# Designing a nanobody against a DUF2511 domain-containing protein

A glutamate on a helix near the C-terminus of this DUF2511 domain-containing protein lay within reach of both CDR1 and CDR2 of the starting nanobody. Around it, the site mixed acidic and hydrophobic side chains. All structures here were predicted, and changes in binding reflect a computational model's assessment of those structures, not experiments.

Target sequence: MKRKLFLALLLTISFGASSAEKTQDLDGAKFGKDWPLTFEKAKISCVNRAYAFVYDIKTDDRYPLNGMARDAVKSGKMEGSNLDDVWKDNPDYEGVKISISPLIDAATELCN

Starting nanobody: QVQLQESGGGLVQAGGSLRLSCTYSGQTSRIYKLGWFRQAPGKERETVATINWVIDSTQYADAVKGRFTISRDNAKDTVYLEMNSLKPEDTAVYYCASALFGGRSGGPYNWGQGTQVTVSS

This is the structural model for those sequences.
Amino acid sequence: MKRKLFLALLLTISFGASSAEKTQDLDGAKFGKDWPLTFEKAKISCVNRAYAFVYDIKTDDRYPLNGMARDAVKSGKMEGSNLDDVWKDNPDYEGVKISISPLIDAATELCN
Amino acid sequence: QVQLQESGGGLVQAGGSLRLSCTYSGQTSRIYKLGWFRQAPGKERETVATINWVIDSTQYADAVKGRFTISRDNAKDTVYLEMNSLKPEDTAVYYCASALFGGRSGGPYNWGQGTQVTVSS
């Protein structure tokens, strides 16, 4: 019994390390045609002051935004789904995606 | 394209206050972030304060926290920098800059002409 209490204390220390992720909810409807994702209820994230992600709030699926996050997901070092599956085409320019630069900027700003 | 016009710079004694204004015009619906930057003689340009419209947040350089406040007035297409408790170290040319939807990631702000702030001891 008393050894389980010491293990619970160690788990609370582990929670401090997991707090390296900063998040904020976004409503894509507020950005009109400039919103780049197929889902509008989103949560942007900055992990370890370097990795920018976005979550679909309804599914909790996570997508890498910046180059570091995309590389980490591709190499299997971090969890994430393929951004191309949810990244809208630009209706004004054939073969071009709607820019995700505002989401990258906002997510990286969370870690400042 | 977006045009930025700074105003409100000048000479002030240490401990005094100034309010800078940045009026934006043109394709302003594409602006998602505005910032104030400064460059002192012999130094590199540095960020002073930013306001991000995507996440409704403000950020400040450590040297100005608690003394400077950035704000916006959408009705006047203007972003302000309220500068209080001014120090000689705050002497610089202050620039307004904007980031636009469809711009390059992390890439260059669209810049104003700058306004001089001089703080005398």

Numbering is sequential along each chain, not by an antibody scheme. Residues belong to the nanobody unless marked as the target's.

At the start, K33 formed salt bridges with target D105 and E109, while N52 and S57 hydrogen-bonded to that same glutamate. R30 paired with target D34, and Y32, V54, I55 and F101 supplied packing. Each mutant was built on the running best, initially this design, and compared with it.

## R30W, Y32N and S105G

This mutant ranked far lower and was discarded. Its position on the target could not be predicted reliably. Tryptophan could not replace the salt bridge from R30 to target D34, and asparagine lacked the ring that Y32 laid against target P102 and D105. Either loss may have mattered, as may added CDR3 flexibility from glycine.

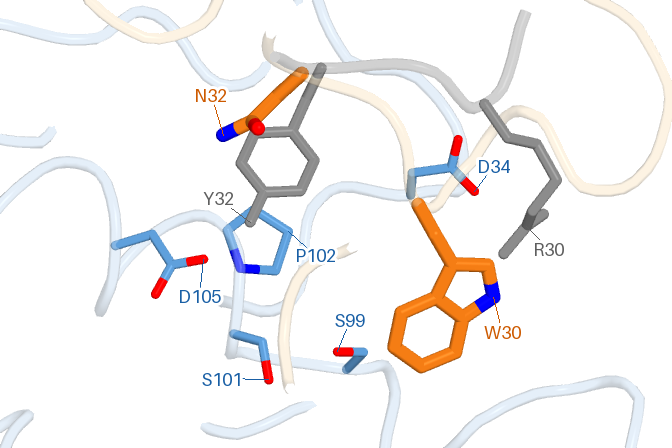
Y32N and R30W near target D34, P102 and D105, with old side chains gray, new ones orange and target residues blue. These views use one predicted model apiece and draw its polar contacts as dashes; the text counts only contacts that most of the models share.

## V54M, S57R and F101P

Together these substitutions were predicted to strengthen binding, and the mutant became the running best. In CDR2, the longer M54 kept valine's contacts with target L26, F31 and A106 and also reached target P102. R57 packed against target L110, where serine had bonded to target E109.

In CDR3, P101 kept only target P102 among phenylalanine's partners, but the neighboring G102 gained a backbone hydrogen bond to target S101. Better hydrophobic filling and a stiffer loop were both plausible contributors.

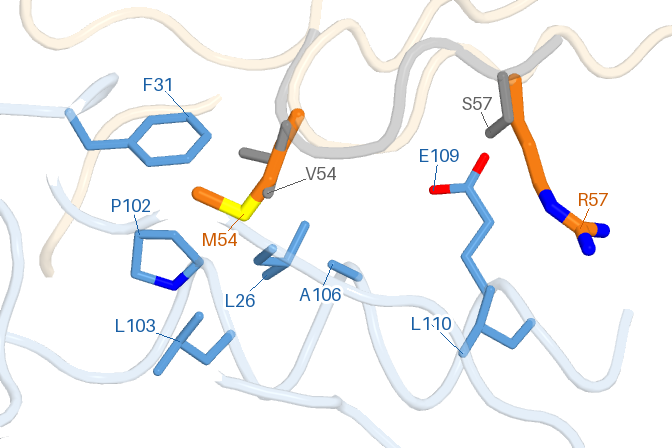
V54M and S57R among target L26, F31, P102, A106, E109 and L110.

## I55Y and G106F

The pair was expected to hurt binding badly and was dropped. I55 had fitted against target Q24, A106 and E109, with a backbone hydrogen bond to the glutamine, while G106 had no lasting contact. The mutant's pose was uncertain, but an aromatic ring may have crowded CDR2 or distorted CDR3.

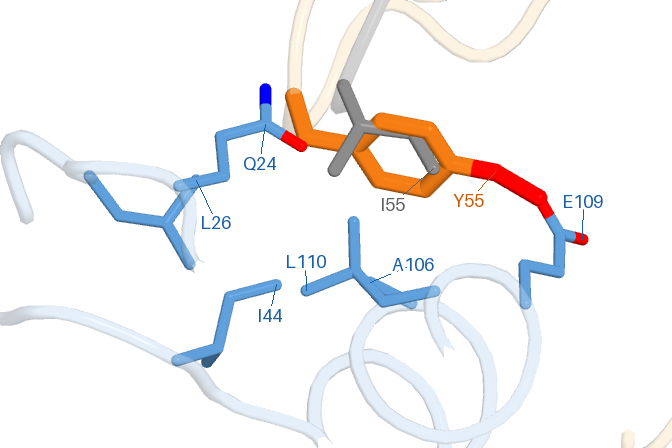
I55Y beside target Q24, A106, E109 and L110.

## Y32T, Q59F and P101N

A much weaker binder was expected from this combination, so the running best stayed. No dependable complex emerged. Threonine removed the Y32 ring from target P102 and D105, phenylalanine could not reproduce the Q59 hydrogen bond to target E109, and asparagine lacked the backbone constraint of P101.

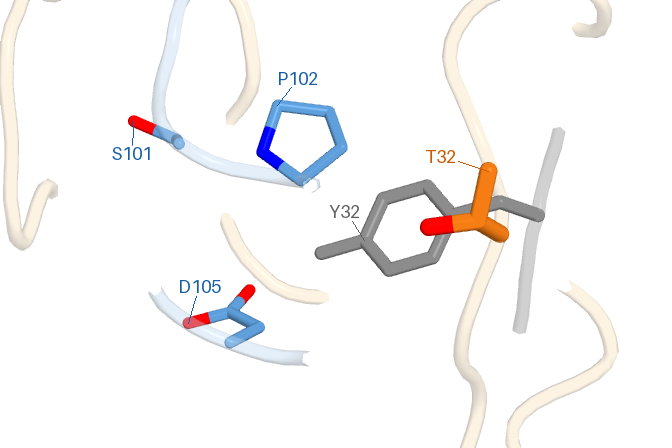
Y32T near target S101, P102 and D105.

## N52Y, R57S and S105T

These substitutions were predicted to be severely damaging and were not kept. N52 had placed a compact hydrogen-bonding amide against target E109, where tyrosine may have been too large. Serine also lacked the reach that let R57 rest on target L110, whereas S105 had only grazed the target. Without a trustworthy pose, these explanations remained tentative.

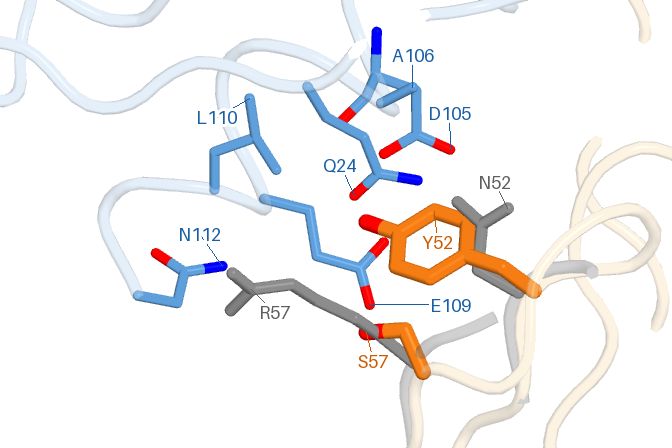
N52Y and R57S near target E109 and L110, with the mutant overlaid on the earlier design's pose.

## S29G, R57S and S105A

The mutant fell far down the ranking and was set aside, its binding mode unresolved. S29 had only brushed target D34, and S105 had similarly faint contact with target I104 and D105. The R57 packing against target L110 was the clearest contact at stake, although changes in loop shape could also have contributed.

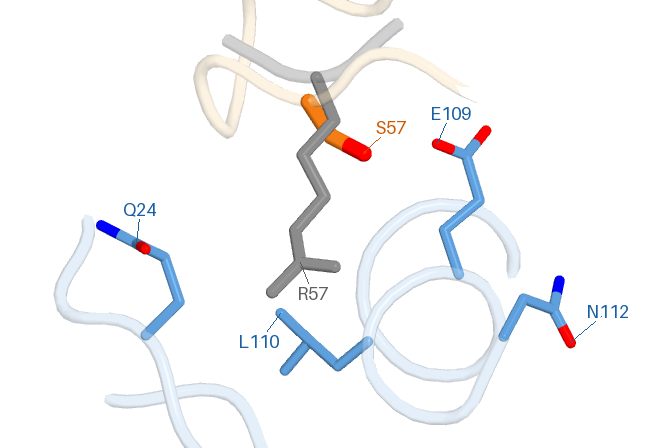
R57S near target Q24, E109, L110 and N112.

## P101N

On its own, P101N was predicted to weaken binding greatly, and proline was retained. Asparagine still touched target P102 and added target D34, but the G102 backbone hydrogen bond to target S101 disappeared. Proline restricts backbone rotation, so its value probably lay in shaping CDR3. Touching an extra target residue did not compensate.

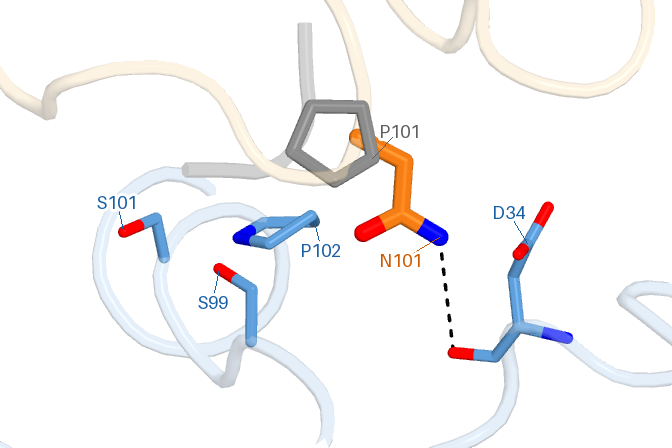
P101N beside target D34, S99, S101 and P102.

## K33H, N52S and L100A

This set ranked far below the running best and was rejected. K33 had bridged target D105 and E109, a job poorly suited to the shorter, mostly neutral histidine. Serine likewise offered less reach toward target E109 than N52, while L100 had scarcely met target S101. Poorer pairing with the acidic helix was a reasonable inference, though the model could not place the mutant with confidence.

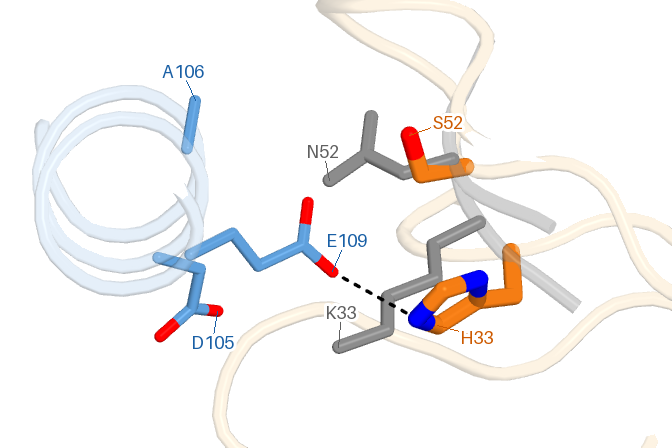
K33H and N52S facing target D105, A106 and E109.

## Y32W, P101Q and S105Q

The substitutions were expected to hurt considerably, and none was carried forward. Tryptophan lacked the hydroxyl of Y32, which had hydrogen-bonded to target D105, and glutamine added bulk at the lightly touching position 105. The pose was unreliable, and with P101 also replaced, the result said little about tryptophan itself.

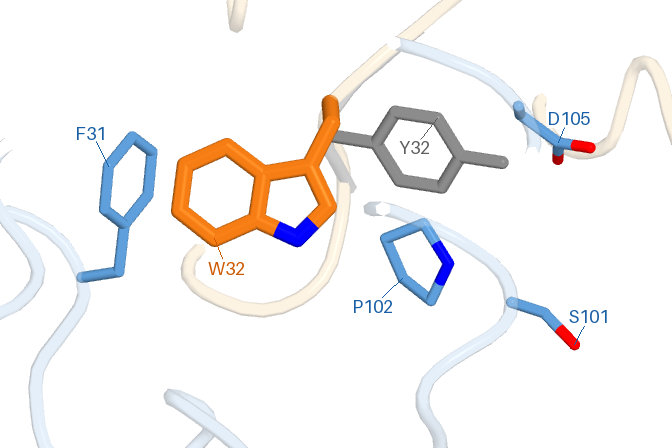
Y32W near target F31, S101, P102 and D105.

## S29K

This CDR1 substitution ranked higher and gave the new running best. Serine had grazed target D34, and lysine made no persistent contact, so the contacts did not explain the gain. A longer-range attraction to the acidic site was one possibility.

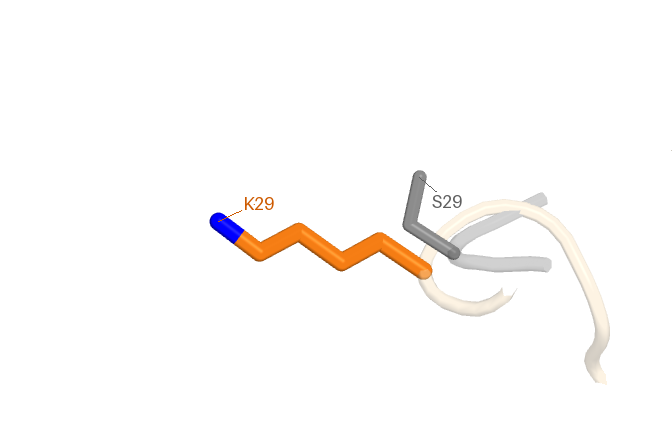
S29K, with no target residue close enough to be shown.

## W53L and S105V

The combination was predicted to be advantageous and was adopted as the running best. Neither tryptophan nor leucine at position 53 engaged the target steadily. S105 had skimmed target D105 and T108, whereas V105 packed against target I104, a natural partner for a small hydrophobic side chain.

Meanwhile, Y32 lost its hydrogen bond to target D105, and M54 lost contact with target L26. The G102 backbone bond to target S101 also went, and in this design G102 bonded to target S99 and G103 to target S101. The valine packing may have helped, but an indirect effect of W53L could not be excluded.

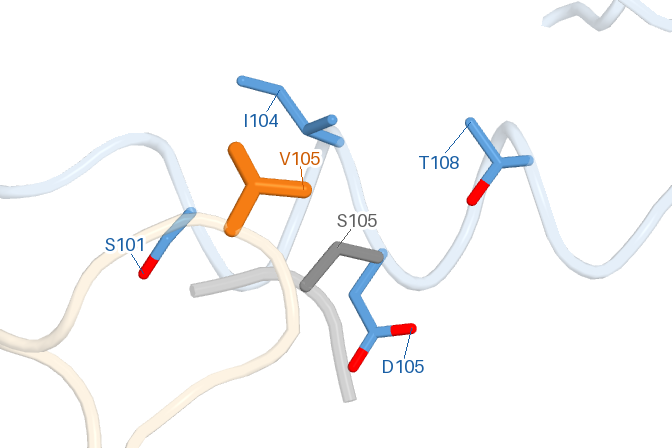
S105V beside target S101, I104, D105 and T108.

## N52F, R57G and R104K

Predicted binding weakened sharply with this mutant, which was abandoned without a credible pose. The phenylalanine side chain could not hydrogen-bond to target E109 as N52 had, and glycine left nothing to replace R57 against target L110. R104K conserved the charge at a position that only brushed target S101, making the CDR2 substitutions the likelier causes.

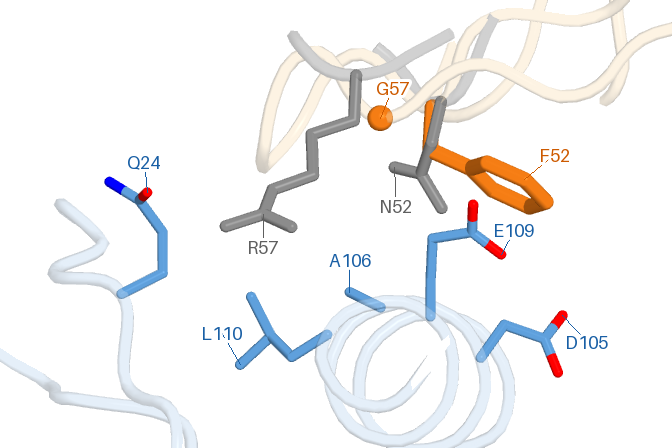
N52F and R57G near target D105, A106, E109 and L110.

## R30K, Y32E and V105A

This mutant was expected to be a far weaker binder and was passed over. Lysine preserved the charge that paired R30 with target D34, but glutamate put a negative charge where Y32 had packed against target P102 and D105. Alanine also trimmed the side chain that met target I104. Repulsion and lost packing were plausible, although the predicted complex was too uncertain to confirm them.

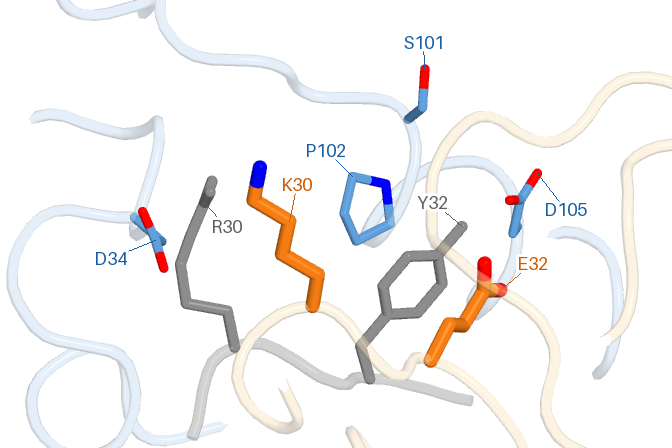
Y32E and R30K near target D34, P102 and D105.

## M54V and P101F

Restoring these starting residues gave a much lower rank, so M54 and P101 stayed. Valine touched target L26, F31 and A106 but lacked methionine's contact with target P102. Phenylalanine added target F31 to proline's partners, target D34 and P102, yet G102 lost its backbone bond to target S99.

As with P101N, replacing proline coincided with the loss of a neighboring backbone bond. This supported a role in loop shape, while leaving methionine's separate contribution unknown.

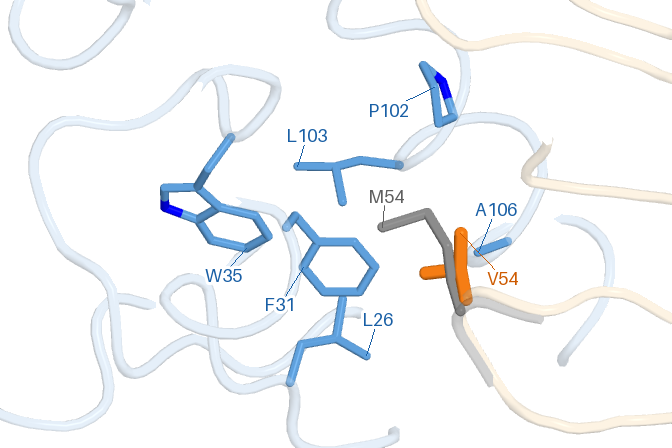
M54V among target L26, F31, P102 and A106.

## R30K, Y32L and G102D

The predicted effect was highly damaging, and the running best was unchanged. K30 kept the salt bridge to target D34, while L32 packed against target F31 and P102 but lost tyrosine's contact with target D105.

In CDR3, D102 no longer held the target, P101 left target P102, and the backbone bonds to target S99 and S101 both vanished. Aspartate may have disfavored a turn that glycine allowed, or been repelled by the acidic surface.

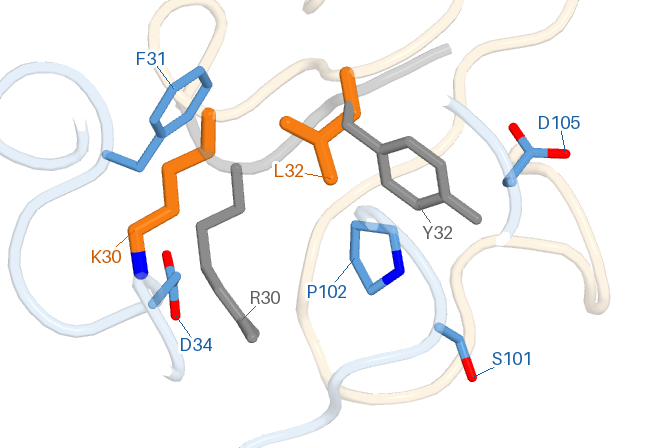
Y32L and R30K beside target F31, D34, P102 and D105.

## N52Y, M54V and P101F

This mutant also ranked far lower and was not retained. It repeated the unfavorable M54V and P101F pair and replaced the N52 amide at target E109 with a bulky ring. The pair alone had still yielded a defined pose, whereas this mutant did not, hinting that tyrosine fitted poorly at position 52.

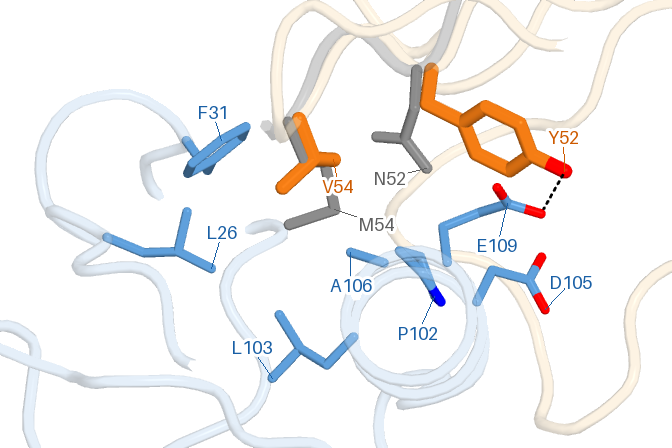
M54V and N52Y near target F31, P102, A106 and E109.

## I55G and P101T

A large loss of binding was predicted, and the substitutions were discarded. Glycine removed the I55 side chain that packed against target Q24, A106 and E109, and threonine removed the proline resting on target D34 and P102. Both loops may have loosened, but the model settled on no clear arrangement.

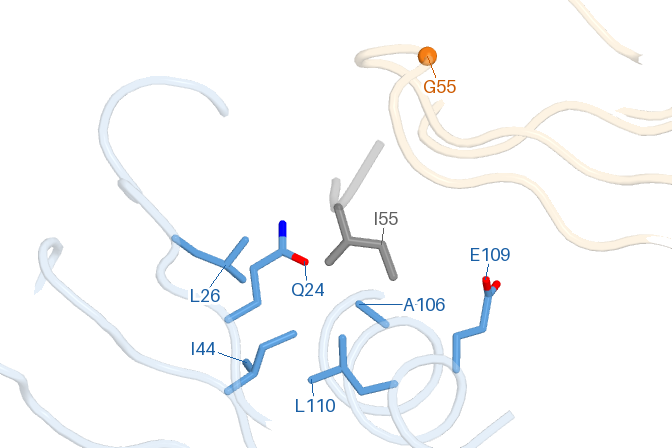
I55G near target Q24, A106 and E109, with the mutant superimposed on the earlier design's pose.

## The final design and what the target favors

The overall best was the mutant obtained with W53L and S105V, which also carried S29K, V54M, S57R and F101P. It ranked far higher than the start, and its interface was predicted with confidence.

Final nanobody: QVQLQESGGGLVQAGGSLRLSCTYSGQTKRIYKLGWFRQAPGKERETVATINLMIDRTQYADAVKGRFTISRDNAKDTVYLEMNSLKPEDTAVYYCASALPGGRVGGPYNWGQGTQVTVSS

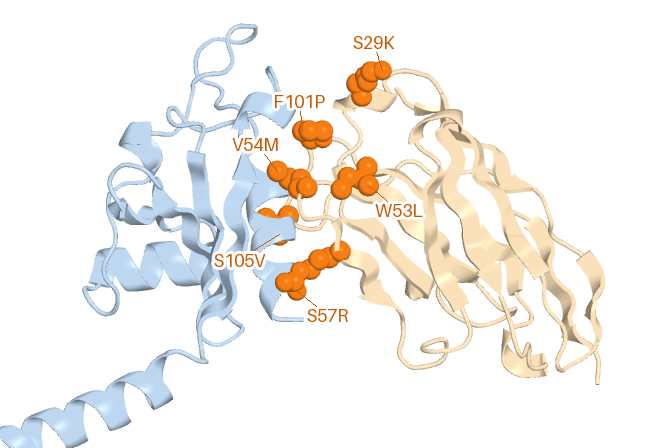
The final complex, with the target pale blue, the nanobody pale orange and side chains that differ from the start as orange spheres.

The predictions favored positive and polar partners for the target's acids: R30 at target D34, K33 between target D105 and E109, a compact N52 amide at target E109, and Q59 at target E109 and N112. Lysine at position 29 was favored without a direct contact.

For packing, they favored the Y32 ring on target P102 and D105, a long, flexible M54 against target F31, P102 and A106, and a branched I55 between target Q24 and the helix. The long R57 side chain covered target L110, and the small, hydrophobic V105 met target I104. In CDR3, they favored proline at 101 followed by glycines whose backbone bonded to target S99 and S101.

The clearest thing to avoid was replacing P101. Mutants with aromatics at 52 or 55, acids at 32 or 102, or shortened side chains at 33, 55 or 57 also ranked far lower, although each of those substitutions was tested only alongside others.